The binder covers a patch of reactive intermediate/imine deaminase made up of an acidic loop, the alanine-rich face of a neighbouring helix and a few residues near the N-terminus. It is an antibody Fv. All structures and binding outcomes here are computational estimates, and none has been measured.

Target: MAGPYSVVREAGDLVFVSGQLPIDPETGATPEGIEAQTLVALRNLEAAVISAGLTKDDIVKTTVFMTDFAEFPAMNAAYAGFFGEPYPARSAMEVGALAAGAAIEIEAIARRS

Starting design: VH: QVQLQESGPGLVKPSETLSLTCTVSGFSISDHGWHWVRQAPGKGLEWLGVIRNAELTKYNTPFTSRLTISVDTSKNQFSLKLSSVTAADTAVYYCARTDLWAFAHWGQGTLVTVSS VL: EIVLTQSPDFQSVTPKEKVTITCRASQSVEYYMHWYQQKPDQSPKLLIKHVRVLESGIPSRFSGSGSGTDFTLTINSLEAEDAATYYCQQMYLGQNTFGQGTKLEIK

Folding the sequences together gives this model.
Amino acid sequence: MAGPYSVVREAGDLVFVSGQLPIDPETGATPEGIEAQTLVALRNLEAAVISAGLTKDDIVKTTVFMTDFAEFPAMNAAYAGFFGEPYPARSAMEVGALAAGAAIEIEAIARRS
Amino acid sequence: QVQLQESGPGLVKPSETLSLTCTVSGFSISDHGWHWVRQAPGKGLEWLGVIRNAELTKYNTPFTSRLTISVDTSKNQFSLKLSSVTAADTAVYYCARTDLWAFAHWGQGTLVTVSS
Amino acid sequence: EIVLTQSPDFQSVTPKEKVTITCRASQSVEYYMHWYQQKPDQSPKLLIKHVRVLESGIPSRFSGSGSGTDFTLTINSLEAEDAATYYCQQMYLGQNTFGQGTKLEIK
């Protein structure tokens, strides 16, 4: 059952994407480890933007929520491998907890050109 | 370019185990999700299960007690074992890979008939 | 279990007609909806991914729309080669199901 939010919401040229958890749609599982979780969250984010007719290159802003900043270098390595230059603008922050016991959640803003 | 090819016996007796192998070329089986899908004659497509990153499996609920999907990374192959088969298991069996959660790559399919 | 129900089951169509096939999910699948074309004795072929994105090499006469529980595949000007069976498929939260199929035949 979906919650009271849009996964994708358009406003003019901007496309807002709700925070994506690292739950793999193929298996229903959250993988072990921050690198794997980062990639799944980013792939879920990509699926959302392409459903709106965009590509990951149209993402202009991300916000990264993590439960443990000690893992930031490993997250950042996976993140860097997913995007190409120019990278989206990014905020990253440590939070107390995320849904479903996730270590990471990523939201985005994309722009339709 | 990834390519998938199913192989295995085309005839299996009732109550025995159906065993198929999918040979993958052009891509490492240690990455992505690798699926089995079947289609009974004249019927629709039915998803059986997946193995992801050579480790994590998920099976369609009706098959959880009879289905095993496994991988042999040295041969770049993944396999299906379906135990205790009946005539209802007669179908064309496809192996497939997903790209970003969609079945972009399919094998040719192999017909398996369950008959005495 | 998420059940996908397609409509119609079968349609006899004339070339150049606009054809619409619907797929209804028993609960929301958000945007994890895909469409496949299958011709006799062939493997399924990915047609549209993530509701509306045409797979490489698929003609622009095909389009997709919808979200949540209600999805549509449209063939804007049918060609004879489009006679096939069409399946919707969802992959949401570890569940993976296909619709029952829609067969299109040329009159």

Numbering runs sequentially along each chain and follows no antibody scheme. Binder residues are marked heavy or light, and unmarked numbered residues belong to the target.

In the starting model, heavy R52 forms salt bridges with D24 and E26 in the acidic loop. Heavy H35 and heavy T98 hydrogen bond to E26, and light G94 makes a backbone-to-backbone hydrogen bond with P25. In CDR-H3, heavy L100 lies on the helix while heavy W101 spans loop and helix. CDR-L1 and CDR-L2 cover V7 and the helix end around I50 and S51. Each trial is compared with the working design, meaning the best so far.

Trial 1 changes heavy L to Q at position 100 and light G to M at position 94, and it ranks far lower than the start. The leucine rested on R43, E46 and A47, and the glycine, in CDR-L3, bonded to P25. The variant cannot be placed reliably on the target, so there are no new contacts to explain the drop or divide the blame.

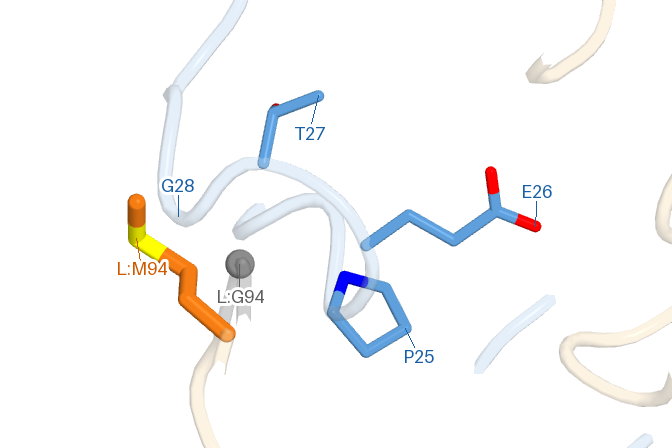
Light G to M at position 94 near P25, E26, T27 and G28, with the old side chain gray, the new one orange and target residues blue. The close-ups each come from a single predicted structure, whose polar contacts are dashed; the discussion ignores those that don't recur across predictions.

Trial 2 pairs heavy W to Y at position 101 with light Y to Q at position 32, and it outperforms the start in silico by a wide margin. The tryptophan touched D24, P25, E26 and R43. Tyrosine gives up D24 but reaches A47 and hydrogen bonds to N44, so a smaller ring with a hydroxyl may fit better between loop and helix. In CDR-L1, light Q32 has no stable partner where the old ring met P25. Neither mutation can take sole credit, and both enter the working design.

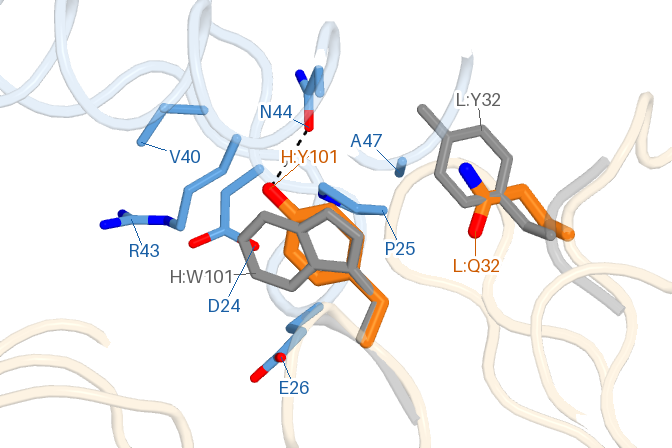
Heavy W to Y at position 101 and light Y to Q at position 32, with D24, P25, E26, R43, N44 and A47.

In trial 3, light Y to N at position 31 and light G to R at position 94 come out behind in the prediction. Asparagine keeps the contacts with V7 and S51 and adds a hydrogen bond to S51, while light E30 gains one to Y5. Arginine lies against G28, but the backbone bond to P25 is gone. That loss may outweigh the new bonds, although the mutations are not separated.

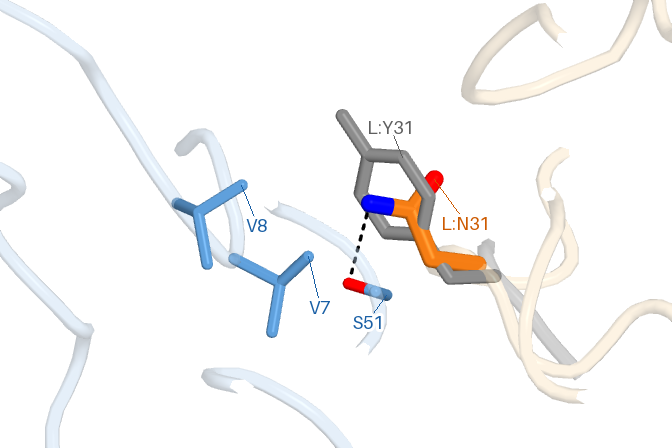
Light Y to N at position 31, beside V7, V8 and S51.

Trial 4 makes heavy L to E at position 100 and heavy Y to K at position 101, and the predicted effect is strongly negative. These residues covered the helix from R43 to I50 and the edge of the loop, and the variant has no dependable binding pose. Glutamate near E46 and lysine near R43 could each meet repulsion, but that is an inference from the earlier structure.

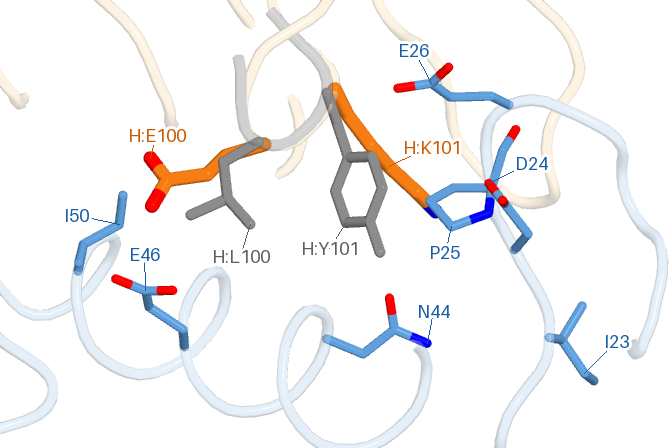
Heavy L to E at position 100 and heavy Y to K at position 101, laid onto the earlier design's pose near P25, E26, N44, E46 and I50.

Trial 5, heavy L to Y at position 100 with light Y to W at position 92, scores far below the working design. Heavy Y100 hydrogen bonds to E46 and keeps I50, but loses the leucine's packing against R43 and A47. Heavy H35 also loses its bond to E26. Light position 92 only grazes the target with either ring, which suggests, without isolating it, that the poorer fit on the helix is the problem.

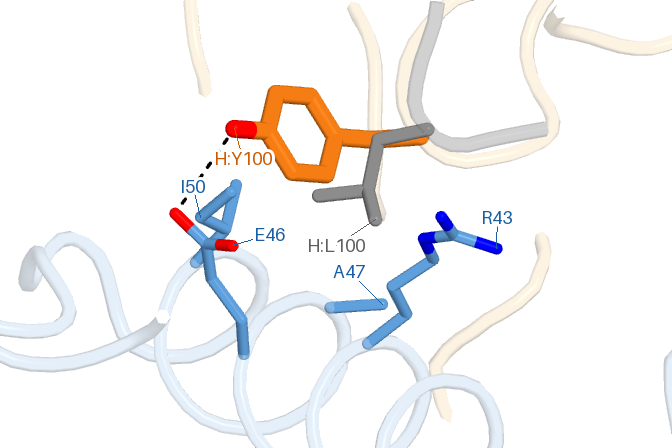
Heavy L to Y at position 100, with R43, E46, A47 and I50.

Trial 6 changes only heavy K to Y at position 58, and it underperforms in silico. This CDR-H2 lysine touched T27, and tyrosine touches both T27 and A29. The contacts do not explain the decline, though removing a positive charge near an acidic loop could contribute.

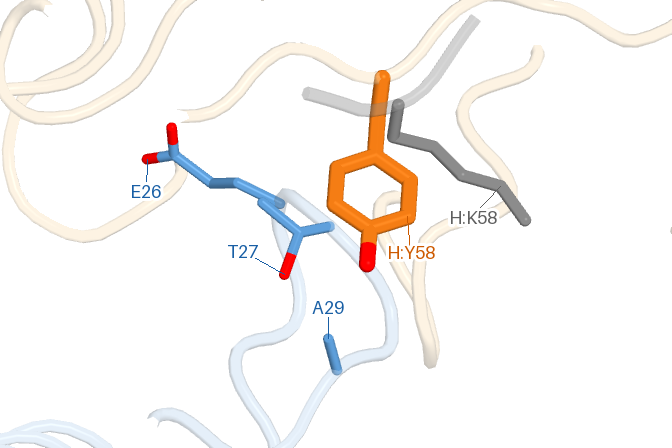
Heavy K to Y at position 58, near E26, T27 and A29.

With light Q to W at position 32, trial 7 ranks lower. Glutamine had no lasting contact, whereas tryptophan reaches P25, N44 and A47. Meanwhile heavy Y101 loses A47. The indole probably competes for space that the heavy chain already uses well, so its added packing comes at a neighbour's expense.

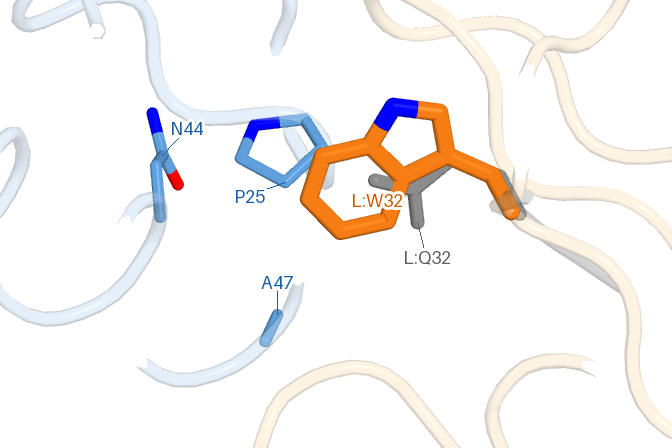
Light Q to W at position 32, with P25, N44 and A47.

Trial 8 combines heavy G to I at position 33 with light Q to L at position 95, and the predicted effect is negative. In CDR-H1, isoleucine presses against E26, which glycine hardly reached. The leucine loses the glutamine's faint contact with P25, and light M91 leaves P25 too. A branched hydrocarbon may be a poor neighbour for a hydrogen-bonded carboxylate, but either mutation could be responsible.

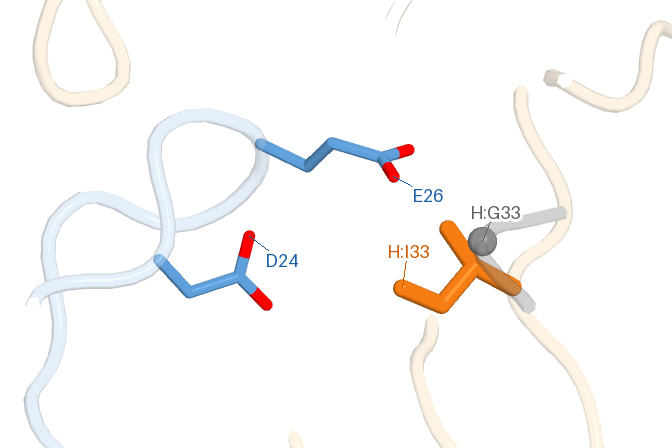
Heavy G to I at position 33, beside D24 and E26.

Trial 9, light L to H at position 93, comes out about level in the prediction and is not kept. Both side chains rest against I23, so this contact appears to accept a polar ring as readily as an aliphatic group.

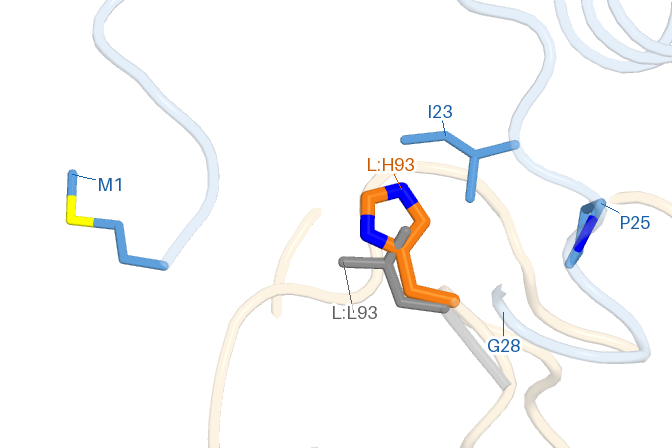
Light L to H at position 93, with M1, I23, P25 and G28.

In trial 10, heavy Y to T at position 101 underperforms badly in silico. Threonine retains P25 but loses E26, R43, A47 and the hydrogen bond to N44, and heavy L100 also comes off A47. A hydroxyl on a short side chain is apparently no substitute for a ring long enough to bridge loop and helix.

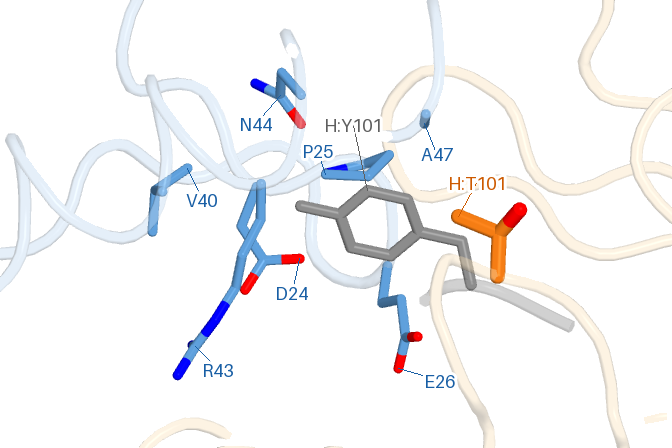
Heavy Y to T at position 101, with P25, E26, R43, N44 and A47.

Trial 11 makes light G to Y at position 94 and scores below the working design. The ring gains packing against I23, P25 and G28, but the backbone bond to P25 disappears, and light Y31 loses V7. Arginine here lost the same bond. Glycine may permit a backbone shape or close approach that larger residues cannot match.

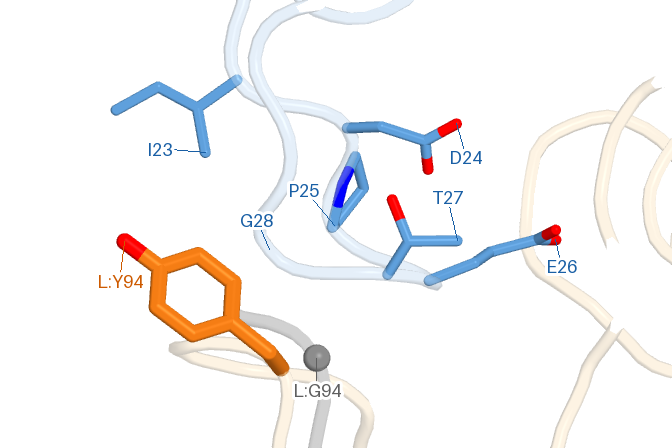
Light G to Y at position 94, along the target loop from I23 to G28.

Trial 12 brings together heavy G to H at position 33 and heavy Y to K at position 101, and it comes out far behind in the prediction. No trustworthy pose emerges to show what replaces the glycine's faint touch on E26 or the tyrosine's bridge to N44. Losing the tyrosine could be enough, given trial 10, but the histidine's share is unknown.

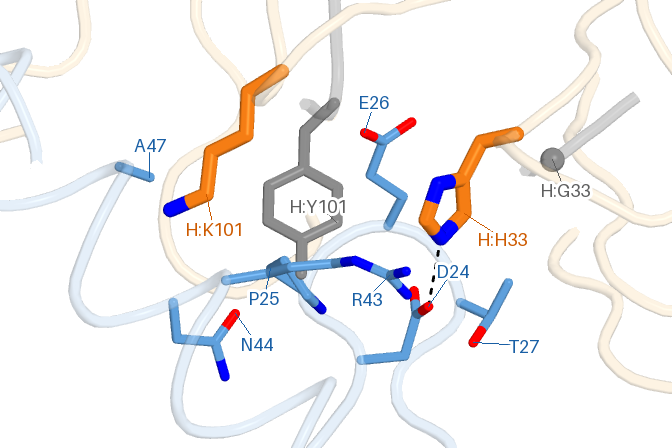
Heavy G to H at position 33 and heavy Y to K at position 101, with D24, P25, E26, R43 and N44.

For trial 13, heavy R to W at position 52 and light L to I at position 93, the predicted effect is large and negative. Tryptophan keeps T27 and hydrogen bonds to D24, but cannot make the arginine's salt bridge. The isoleucine leaves I23 and only brushes P25 and G28. Heavy G33 gains a backbone bond to E26. Lost charge pairing is the likeliest cause of the drop, though the light mutation may add to it.

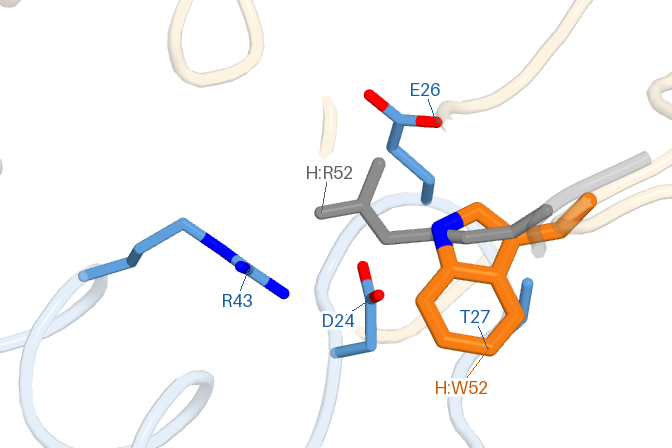
Heavy R to W at position 52, with D24, E26, T27 and R43.

Trial 14 changes light Y to F at position 92 and ranks about the same, so tyrosine stays. It skimmed M1, A2 and P25, while phenylalanine skims only P25. The hydroxyl seems to contribute little at this edge of the interface.

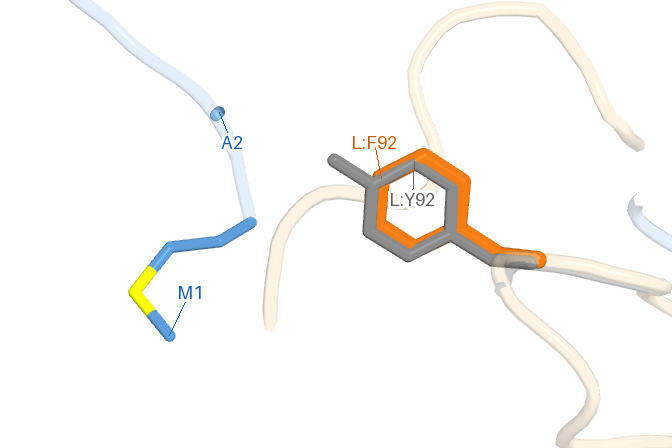
Light Y to F at position 92, near M1 and A2.

Trial 15 changes heavy R to K at position 52 and ranks higher. In the working design, arginine forms a salt bridge only with D24 and sits close to the positive R43. Lysine pairs with both D24 and E26, keeps T27 and avoids that close approach. Its compact charged group plausibly fits better between the carboxylates. Light Y31 regains V8, while heavy H35 loses its bond to E26. The lysine is carried forward.

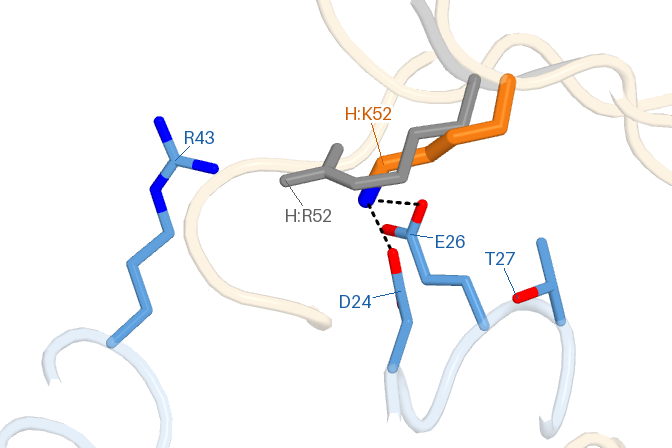
Heavy R to K at position 52, with D24, E26, T27 and R43.

On the other chain, trial 16 makes light R to Y at position 52 and comes out behind in the prediction. This CDR-L2 arginine lay against S51 and A52 and hydrogen bonded to the S51 backbone. Tyrosine keeps only the S51 packing, and the return of the heavy H35 bond to E26 does not compensate. A flexible, positive donor probably suits the exposed carbonyls at the helix end.

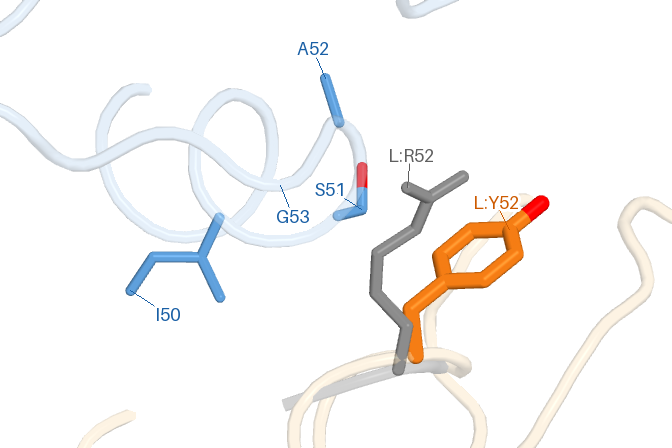
Light R to Y at position 52, beside I50, S51, A52 and G53.

Trial 17, light Y to I at position 31 with light V to G at position 53, scores above the working design. Isoleucine keeps V7 and S51 and trades V8 for A47 and A48, while glycine gives up most of the valine's contact with I50. Light E30 gains A2 and a hydrogen bond to Y5, and heavy H35 bonds to E26 again. Some packing is lost, including that of heavy L100 on A47. A compact hydrophobic residue may suit the helix alanines, but the benefit belongs to the pair, and both mutations are kept.

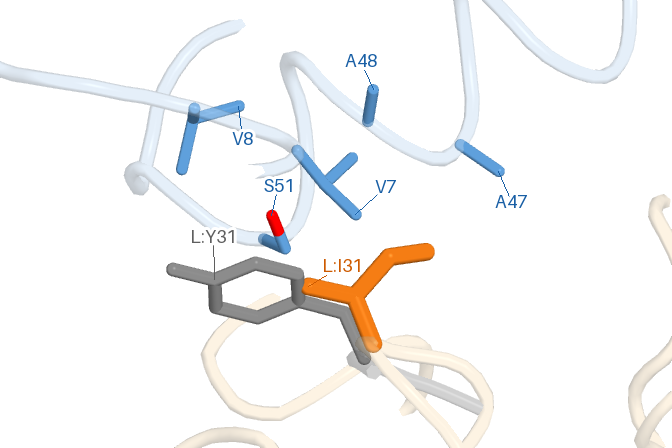
Light Y to I at position 31, with V7, V8, A47, A48 and S51.

In trial 18, light K to V at position 49 has a roughly neutral predicted effect and is not adopted. The framework lysine leans on I50, which the shorter valine scarcely reaches. That contact appears to matter little.

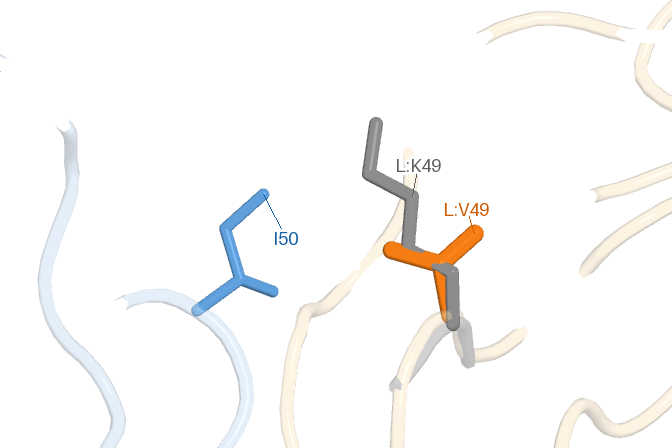
Light K to V at position 49, next to I50.

The best design overall is the one from trial 17, which ranks far above the start and has a confidently predicted interface. Its heavy chain carries R to K at position 52 and W to Y at position 101. Its light chain carries Y to I at position 31, Y to Q at position 32 and V to G at position 53.

Final design: VH: QVQLQESGPGLVKPSETLSLTCTVSGFSISDHGWHWVRQAPGKGLEWLGVIKNAELTKYNTPFTSRLTISVDTSKNQFSLKLSSVTAADTAVYYCARTDLYAFAHWGQGTLVTVSS VL: EIVLTQSPDFQSVTPKEKVTITCRASQSVEIQMHWYQQKPDQSPKLLIKHVRGLESGIPSRFSGSGSGTDFTLTINSLEAEDAATYYCQQMYLGQNTFGQGTKLEIK

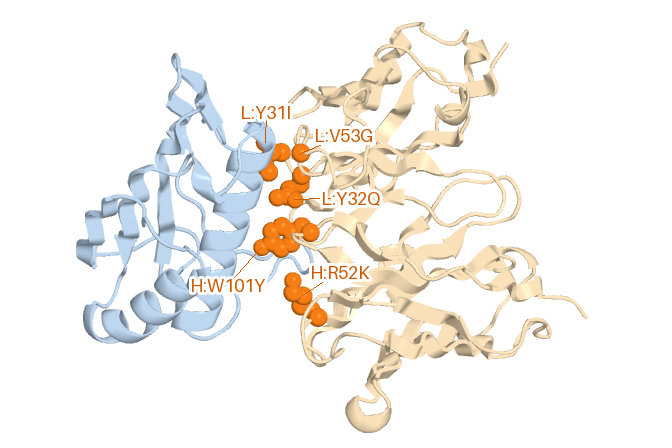
The whole final complex, with the target pale blue, the binder pale orange and side chains that differ from the start as orange spheres.

At the acidic loop, the predictions favor a positive charge at heavy position 52, preferably lysine, paired with D24 and E26. Heavy H35 and heavy T98 supply hydrogen bonds to E26, and glycine at light position 94 preserves the backbone bond to P25. Between loop and helix, they favor tyrosine at heavy position 101, reaching N44, with leucine beside it at heavy position 100, although that leucine was only ever replaced alongside another mutation.

Along the helix, the favored combination has a compact hydrophobic residue at light position 31, a modest side chain at light position 32 and glycine at light position 53. Arginine is preferred to tyrosine at light position 52, where in the final model it bonds to the A52 backbone and forms a salt bridge with E10. Light positions 49, 92 and 93 each tolerate the single mutation tried.

The predictions argue against putting charges at heavy positions 100 and 101, shortening heavy Y101, replacing the positive residues at heavy 52, heavy 58 or light 52 with aromatics, and adding bulk at light 32, light 94 or, less certainly, heavy 33. On this surface, extra packing is not expected to help binding when it costs a salt bridge, a backbone hydrogen bond or a neighbour's fit.